Mutations of a nanobody against an XRE-family transcriptional regulator

The target was a transcriptional regulator from Actinomycetota with an XRE-family helix-turn-helix domain, and the sequence used may be only one domain of the protein. Every structure and binding outcome reported here was predicted by computation, and none was measured.

Target sequence: MVLLRRYIGGVLREYRAERNLTLHEVAKPARVSKGYLSEVERGKKEASSEVLAAVAAALDVPLSQIILDVGFKMAATEGIIPDSVPADLVDRYGSELVEL

Starting nanobody (VHH): QVQLVESGGGLVQPGGSLRLSCAASGFNFSSYDMYWVRQAPGKGPEWLSHMDDIFGIAKYTDSVKGRFTISRDNAKNTLYLQMNSLKPDDTAVYYCVAIRIILGPEEYWGQGTQVTVSS

Backbone model:
């Protein structure tokens, strides 16, 4: 069983990597230490709603998008996405994601 | 330019084994969920196996569970499918599929490799 904080941490890490940001470049605007952010990304620490919002802002990502992405990652790990969503989603929405 | 190139298919007798490879380039392989999908003649696609990008958790459809093993090597940008105890019903074109669920969903398919299981 994979804990929710592990999914949250994974999604945050993927956004930081995509934007080519260091731990410092996210942690400083979010007003947390580099070490704390590292622990959050690895799923070792629970981030409060306030910390999640600050980190999302530092990543320039709406918190709602973080939550949706966590939900989709959980669903993929639970084995639901290939039969009902991801291939259809990409085909139907392309780069715009307008019809979901 | 994104590419997924499958290899390792061929003709094999029932009970035999094959190992498929999927070489990826042009995208950040470690950030994508990876799938094996097959399509037999006259049938729709069957999603066989999934390996998530974060945890490396493998999932299988019932028809291949215990016989097939998905694995990935992020250092080599390569996905594998070890297929054992092959049956004639496993005859199909096998596709490697890369899906990124976050960061604006993306889906890439390889060209496929033919696997034929026949006496």
């Amino acid at each position: 069983m994979v804990l929710l904080r592990r999914y949250i941490g994974g999604v945050l890490r993927e956004y930081r990597a995509e934007r080519n940001l260091t731990l410092h470049e996210v942690a400083k605007p979010a007003r947390v230490s580099k070490g704390y952010l590292s622990e959050v990304e690895r799923g070792k620490k629970e981030a409060s709603s306030e910390v999640l919002a600050a980190v999302a802002a530092a990543l320039d990502v709406p918190l709602s998008q973080i939550i949706l992405d966590v939900g989709f990652k959980m669903a993929a790990t639970e084995g639901i996405i290939p039969d009902s969503v991801p291939a259809d989603l990409v085909d139907r929405y392309g780069s715009e994601l307008v019809e979901l | 330019q994104v590419q997924l190139v499958e290899s390792g298919g061929g003709l094999v007798q029932p009970g035999g084994s094959l190992r498929l490879s999927c070489a990826a380039s042009g995208f950040n392989f470690s950030s994508y969920d990876m799938y094996w999908v097959r399509q037999a003649p006259g049938k729709g696609p069957e999603w066989l196996s999934h390996m998530d990008d974060i945890f490396g958790i493998a999932k299988y459809t019932d028809s291949v569970k215990g016989r097939f093993t998905i694995s990935r090597d992020n250092a080599k940008n390569t996905l594998y499918l070890q297929m054992n105890s092959l049956k004639p019903d496993d005859t199909a074109v096998y596709y490697c599929v890369a899906i990124r669920i976050i960061l604006g969903p993306e889906e890439y398919w390889g060209q496929g490799t033919q696997v034929t299981v026949s006496s």

Residues are numbered sequentially along each chain, without an antibody numbering scheme. The site comprised a helical surface bearing the target's Tyr7, Glu14, Tyr15 and Glu18, a second helical stretch from Asp69 to Glu78, and the loop around Pro82. The nanobody contacted it through all three CDR loops and framework residue Trp47. Each variant was made from, and compared with, the running best, initially the starting design.

Variant 1. Asparagine in place of the binder's Asp33 gave weaker computed binding. This CDR1 aspartate had formed a salt bridge with the target's Lys73, and the variant could not be placed reliably on the target. Asparagine is similar in size but neutral, suggesting that the charge mattered.

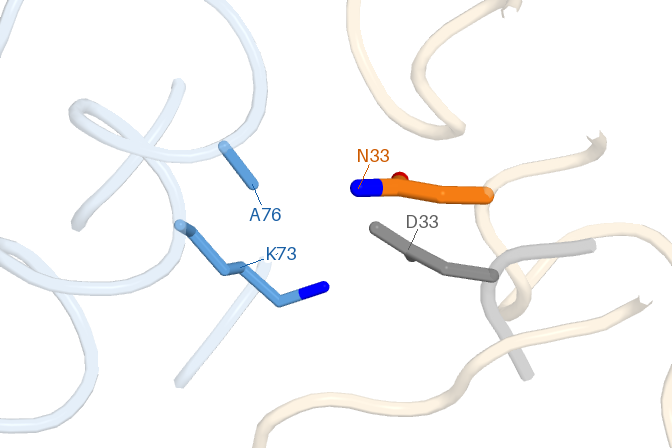
Asparagine in place of Asp33 near the target's Lys73 and Ala76, with the old side chain gray, the new one orange and target residues blue. Only one of the repeated predictions is pictured each time, with dashes for its possible hydrogen bonds; the text follows the consensus of the predictions, so the two can differ.

Variant 2. Lysine in place of Phe55, proline in place of Leu103, threonine in place of Pro105 and tyrosine in place of Glu107 rendered the binder less potent in the prediction. Phe55 had rested against the target's Val2, Arg6 and Tyr7, and Leu103 against its Tyr15 and Glu18. No dependable complex emerged. Lysine may have been repelled by the target's Arg6, but no mutation was isolated.

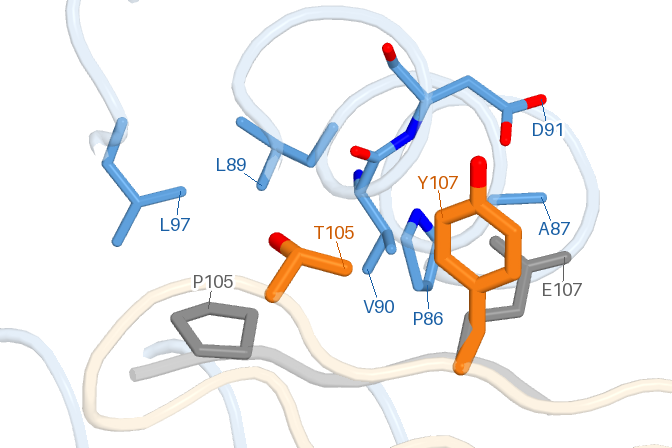
Tyrosine in place of Glu107 and threonine in place of Pro105, laid onto the earlier design's pose near the target's Pro86, Leu89 and Val90.

Variant 3. Binding with leucine in place of Ile54 and glutamate in place of Ile101 was predicted to be impaired. Ile54 had lain against the target's Gly10, Glu14 and Lys73, and Ile101 against its Phe72 and Lys73. The new arrangement was uncertain. Glutamate could in principle pair with the lysine, but a charge is a poor partner for a phenylalanine ring.

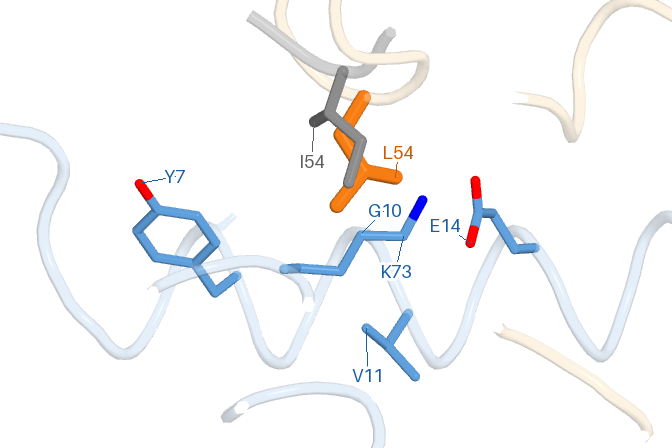
Leucine in place of Ile54, with the target's Gly10, Val11, Glu14 and Lys73.

Variant 4. A binder with leucine in place of Asp33, isoleucine in place of Tyr35, phenylalanine in place of Ile54 and leucine in place of Glu107 probably bound more loosely than the running best, as modelled. Its position on the target was unresolved. The mutations removed the charge facing the target's Lys73 and the ring against its Pro82, and their effects could not be separated.

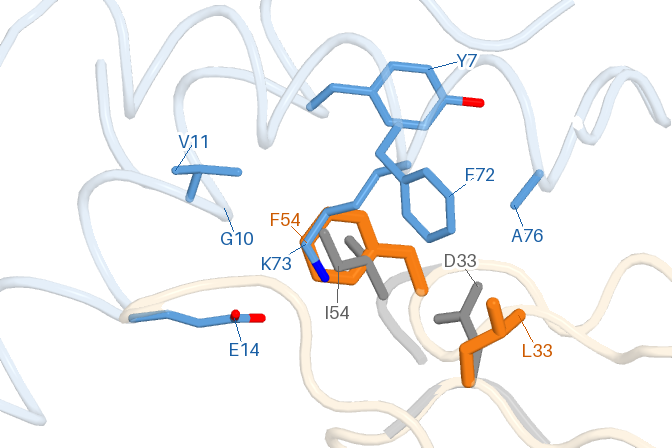
Phenylalanine in place of Ile54 and leucine in place of Asp33, with the target's Gly10, Glu14, Phe72 and Lys73.

Variant 5. In this binder, tryptophan in place of Ile57 and tyrosine in place of Ile99 reduced predicted binding. Ile57 had only grazed the target's Val2, Ile99 had made no consistent contact, and the variant found no reliable binding mode. The larger rings may have been hard to accommodate, although the contacts did not show why.

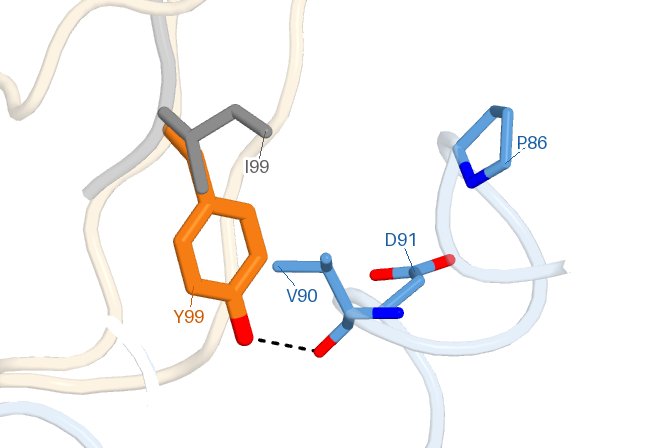
Tyrosine in place of Ile99, with the target's Pro86, Val90 and Asp91.

Variant 6. Arginine in place of Gly104 and tyrosine in place of Glu107 gave weaker computed binding. Of these CDR3 residues, Gly104 had lacked a stable contact and Glu107 had just brushed the target's Pro86. The complex became uncertain, for reasons the earlier contacts did not explain.

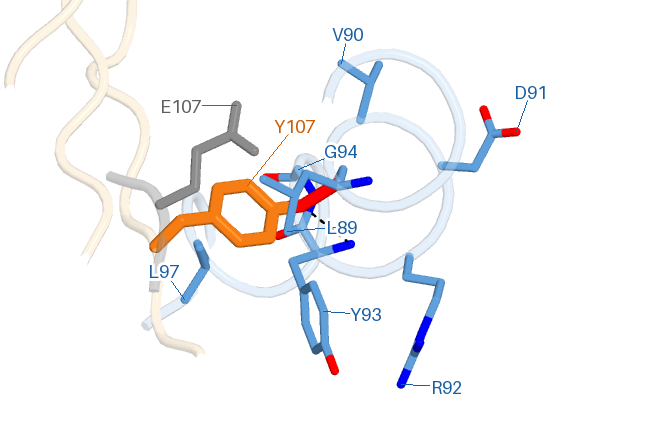
Tyrosine in place of Glu107, with the target's Leu89 to Gly94 and Leu97.

Variant 7. Proline in place of Tyr35 and leucine in place of Phe55 rendered the binder less potent as modelled. The old rings had met the target's Pro82 and its Val2, Arg6 and Tyr7, respectively. No trustworthy placement was obtained. Lost aromatic packing was a plausible cause, as was distortion of the binder's strand by proline.

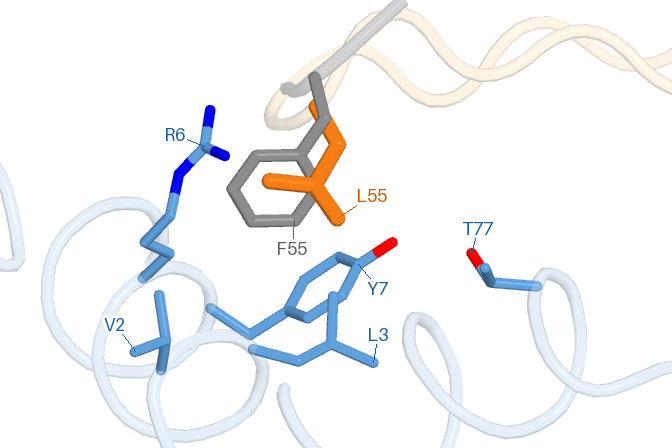
Leucine in place of Phe55, with the target's Val2, Arg6 and Tyr7.

Variant 8. Binding with histidine in place of Tyr35, serine in place of Asp52, proline in place of Phe55 and alanine in place of Leu103 was predicted to be impaired. Asp52 had scarcely reached the target's Thr77, but the others had packed against its Pro82, Tyr7 and Tyr15, respectively. The variant had no well-defined position, possibly because the smaller side chains covered less of these surfaces.

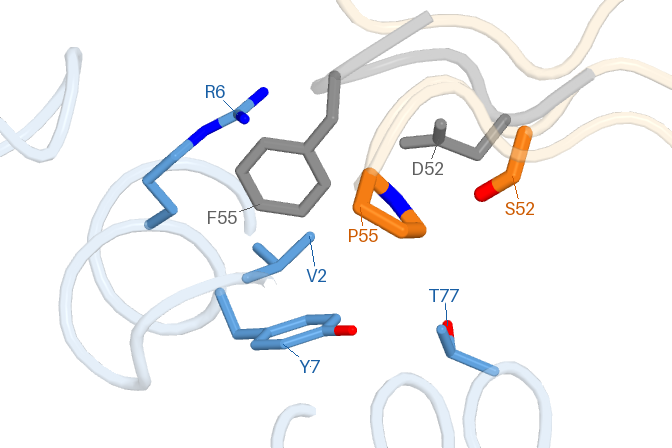
Proline in place of Phe55 and serine in place of Asp52, with the target's Val2, Arg6, Tyr7 and Thr77.

Variant 9. With phenylalanine in place of Ile101, modelled binding was probably looser than in the running best. Isoleucine had fitted against the target's Phe72 and Lys73, whereas the variant could not be positioned with confidence. Because both side chains are hydrophobic, size or shape appeared to matter here.

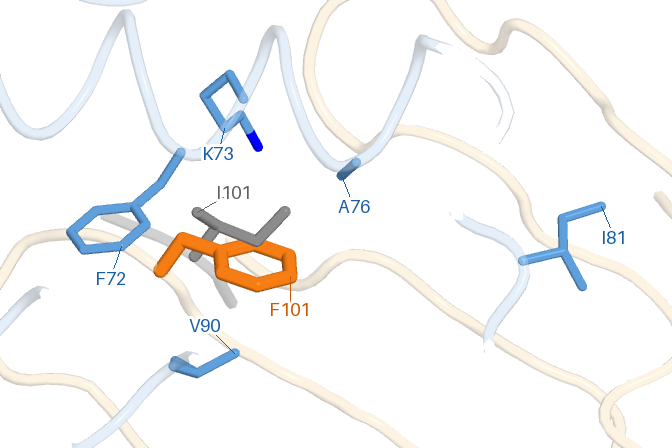
Phenylalanine in place of Ile101, with the target's Phe72, Lys73 and Ala76.

Variant 10. In this binder, asparagine in place of Pro105 and valine in place of Glu107 reduced predicted binding. Neither original residue had engaged the target appreciably, yet no reliable complex was found. The contacts offered no explanation, though CDR3 may have changed shape.

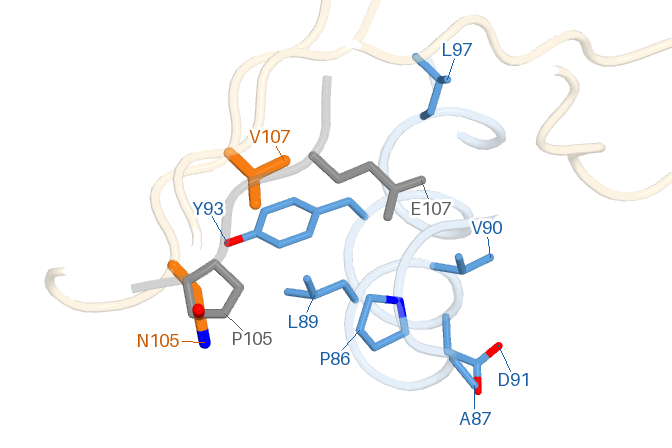
Valine in place of Glu107 and asparagine in place of Pro105, with the target's Pro86, Leu89 and Val90.

Variant 11. Serine in place of Asp33, glutamate in place of Asp53, lysine in place of Arg100 and threonine in place of Ile102 gave weaker computed binding. Both aspartates had paired with the target's Lys73, and Ile102 had sat among its Val11, Glu14, Asp69 and Lys73. The binding mode was undetermined. Disturbed charge pairing or a more polar residue 102 could have contributed.

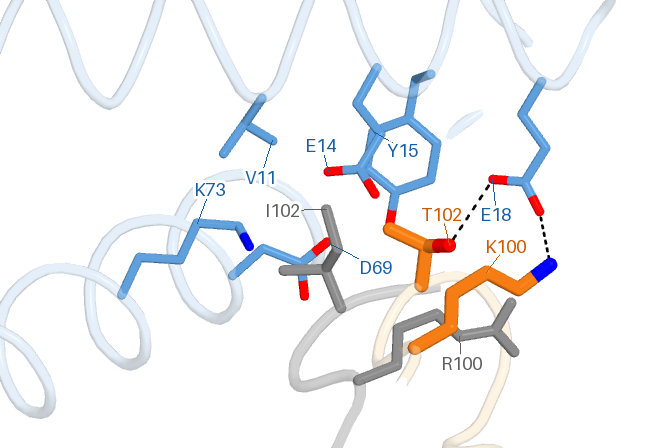
Threonine in place of Ile102 and lysine in place of Arg100, with the target's Val11, Glu14, Glu18, Asp69 and Lys73.

Variant 12. Leucine in place of Asp33, valine in place of His50, histidine in place of Asp53 and tryptophan in place of Pro105 rendered the binder less potent in the prediction. The variant lacked both acids that had paired with the target's Lys73, as well as the histidine that had hydrogen-bonded to its Ala76 backbone. These losses may explain why no credible complex formed.

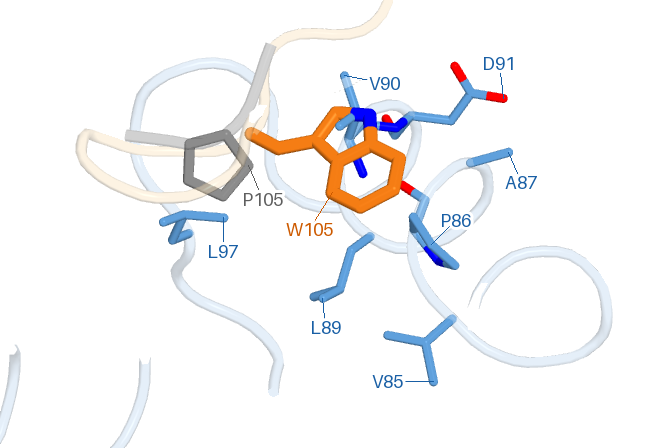
Tryptophan in place of Pro105, laid onto the earlier design's pose near the target's Val85, Pro86 and Leu89.

Variant 13. Binding with phenylalanine in place of Ile54 was predicted to be greatly improved. The ring kept the contacts with the target's Gly10, Glu14 and Lys73 and also reached Val11, while the binder's Ser31 gained a hydrogen bond to the target's Glu14. Glycine leaves room on a helix surface, which the broad ring probably filled better. The other mutations in variant 4 had apparently masked this benefit. This variant became the running best.

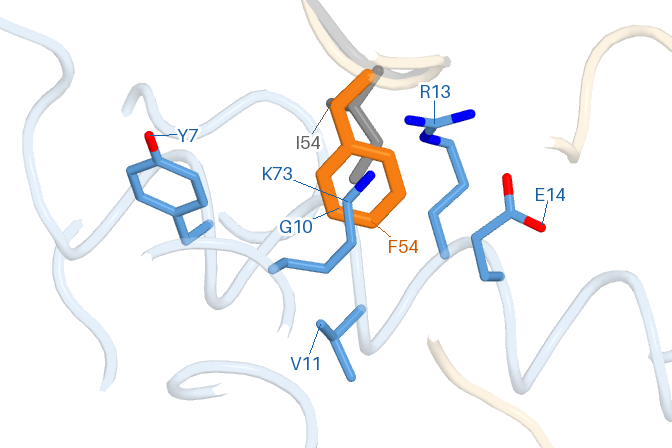
Phenylalanine in place of Ile54, with the target's Tyr7, Gly10, Val11, Glu14 and Lys73.

Variant 14. With leucine in place of Phe54, arginine in place of Lys59, valine in place of Ile101 and serine in place of Leu103, modelled binding was probably looser than in the running best. The binder shifted, residue 54 lost the target's Val11, residue 101 lost its Lys73, and the Ser31 hydrogen bond disappeared. Arg59 reached the target's Glu78 and Gly79, and Ser103 hydrogen-bonded to its Tyr15 and Glu18, but these gains apparently did not compensate.

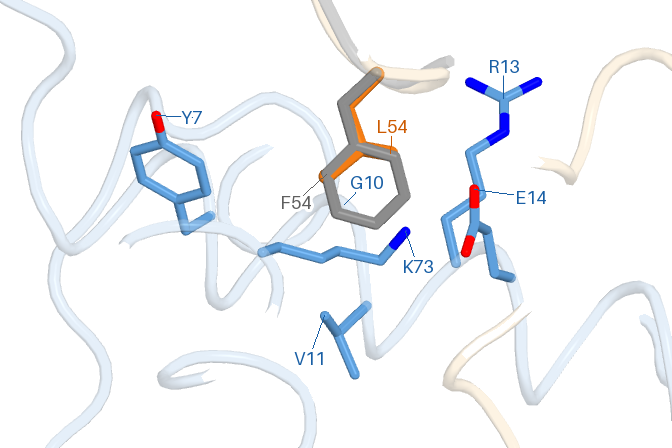
Leucine in place of Phe54, with the target's Gly10, Val11, Glu14 and Lys73.

Variant 15. In this binder, methionine in place of Tyr35 and asparagine in place of Leu103 reduced predicted binding. Methionine did not maintain the contact with the target's Pro82. Asn103 kept the target's Tyr15 and made backbone hydrogen bonds with Tyr15 and Asp69, but no longer packed against Glu14 or Glu18. Lost packing seemed to outweigh the polar gains, which included a salt bridge from the binder's Arg100 to the target's Glu18.

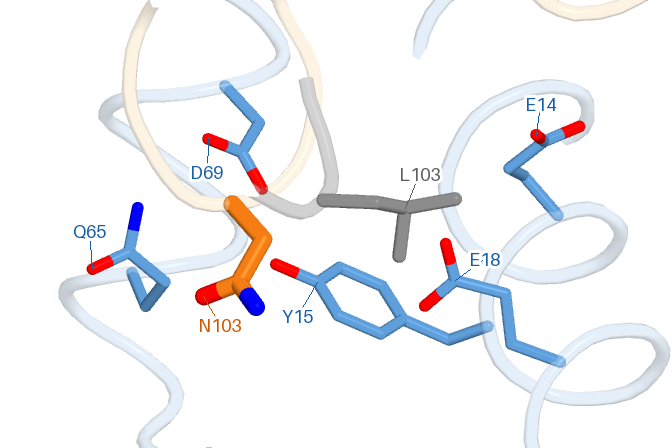
Asparagine in place of Leu103, with the target's Glu14, Tyr15, Glu18 and Asp69.

Variant 16. Arginine in place of Asp33, phenylalanine in place of Tyr35, histidine in place of Lys59 and leucine in place of Ile99 gave much weaker computed binding. Tyr35 and Ile99 had both touched the target's Pro82, and the variant could not be placed reliably. Reversing the charge opposite the target's Lys73 was a likely contributor, although it was not tested alone.

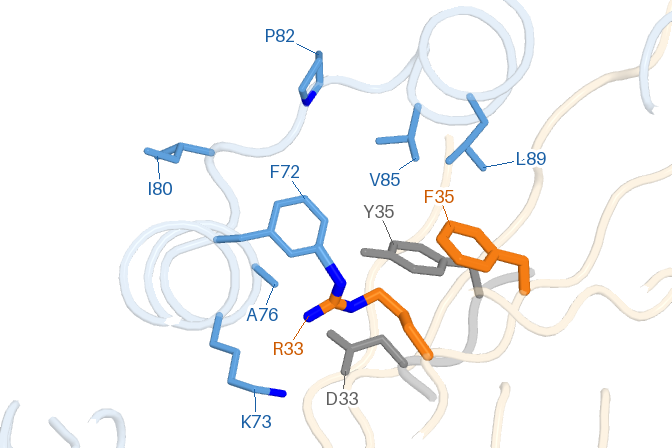
Arginine in place of Asp33 and phenylalanine in place of Tyr35, with the target's Lys73, Ala76 and Pro82.

Variant 17. Valine in place of Ile101 rendered the binder far less potent as modelled. Valine still touched the target's Phe72 and Lys73 and added Tyr93, but the binder shifted. Its Ile102 lost the target's Val11 and Lys73, and its Trp47 lost Ile81, while new contacts formed elsewhere, including a salt bridge from Asp52 to the target's Lys73. Taken with variant 9, this suggested that isoleucine's particular shape helped seat the binder.

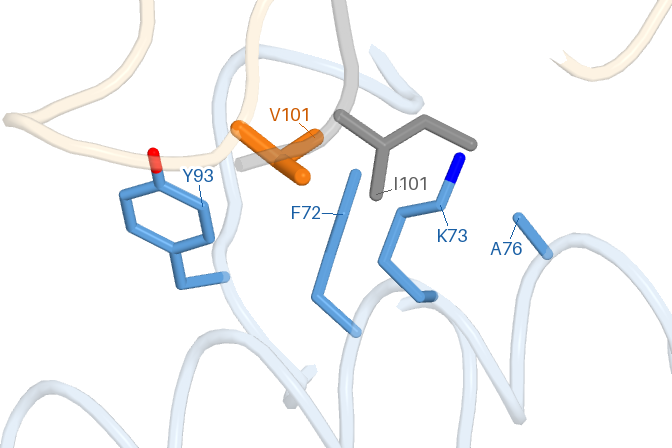
Valine in place of Ile101, with the target's Phe72, Lys73, Ala76 and Tyr93.

Variant 18. Binding with leucine in place of Ile57 and arginine in place of Pro105 was predicted to be improved. Residue 57 still only grazed the target's Val2, residue 105 still had no consistent partner, and the binder's Trp109 lost contact with the target's Leu89. The contacts therefore did not explain the gain. Both mutations passed into the running best.

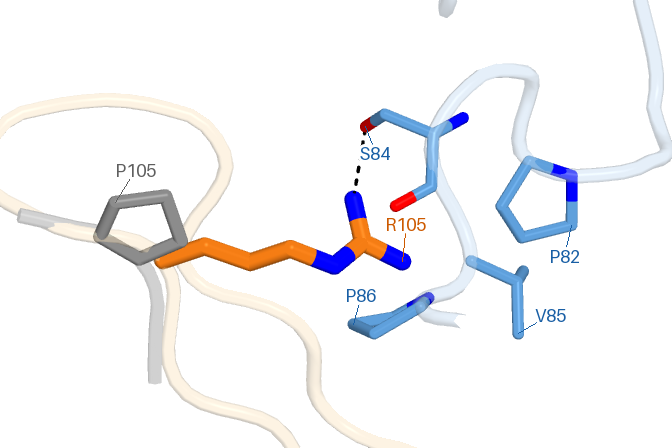
Arginine in place of Pro105, with the target's Pro82, Ser84, Val85 and Pro86.

Variant 19. With threonine in place of Ala58, valine in place of Ile102, valine in place of Leu103 and arginine in place of Gly104, modelled binding was probably tighter than in the running best. Thr58 made no stable contact, Val102 gave up the target's Val11, and Val103 retained the leucine's contacts. Arg104 formed a salt bridge with the target's Glu18, and the binder's Arg100 and Asp52 gained bridges to the target's Glu14 and Lys73, respectively. Better charge pairing may have been responsible, but Arg104 was never isolated and had also appeared in the weaker variant 6. All four mutations were kept.

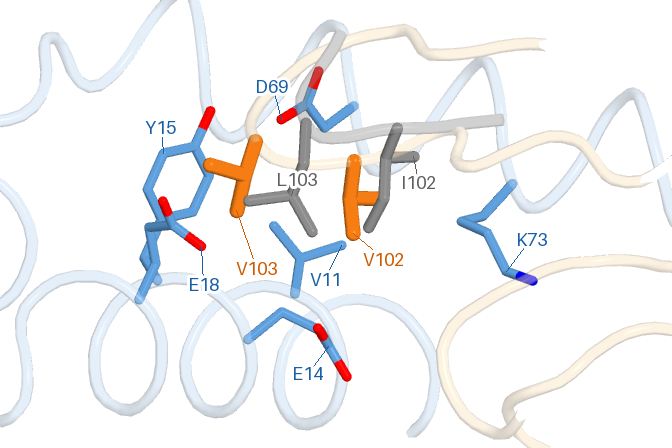
Valine in place of both Ile102 and Leu103, with the target's Val11, Glu14, Tyr15, Glu18, Asp69 and Lys73.

Variant 19 was the best design overall, combining the mutations of variants 13, 18 and 19. Its interface was predicted with confidence, and its computed binding was far better than that of the starting design.

Final sequence: QVQLVESGGGLVQPGGSLRLSCAASGFNFSSYDMYWVRQAPGKGPEWLSHMDDFFGLTKYTDSVKGRFTISRDNAKNTLYLQMNSLKPDDTAVYYCVAIRIVVRREEYWGQGTQVTVSS

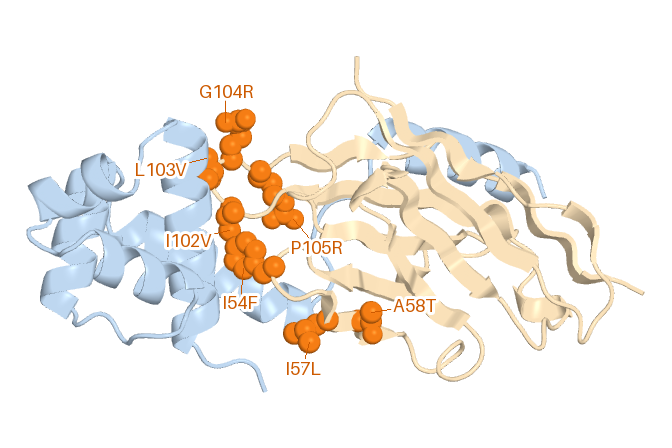
The final complex, with the target pale blue, the binder pale orange and side chains that differ from the start shown as orange spheres.

The predictions favored a binder that combined close nonpolar packing with complementary charges. The clearest preferences were for phenylalanine at binder position 54, over the target's Gly10 and Val11, and isoleucine at 101, against its Phe72 and Lys73. The binder's Asp33, Asp52 and Asp53 paired with the target's Lys73, and its Arg100 and Arg104 met the acidic patch of Glu14 and Glu18.

Evidence from combined mutations also favored keeping the binder's Phe55 against the target's Arg6 and Tyr7, Tyr35 against Pro82, and aliphatic side chains at 102 and 103 near Glu14, Tyr15 and Asp69. The binder's Trp47 and His50 provided further contacts with the target's Pro82 and Ala76. The predictions argued against removing the negative charge at binder position 33, enlarging or shortening residue 101, and, less conclusively, trading the packing at 35, 55 or 103 for smaller or more polar side chains.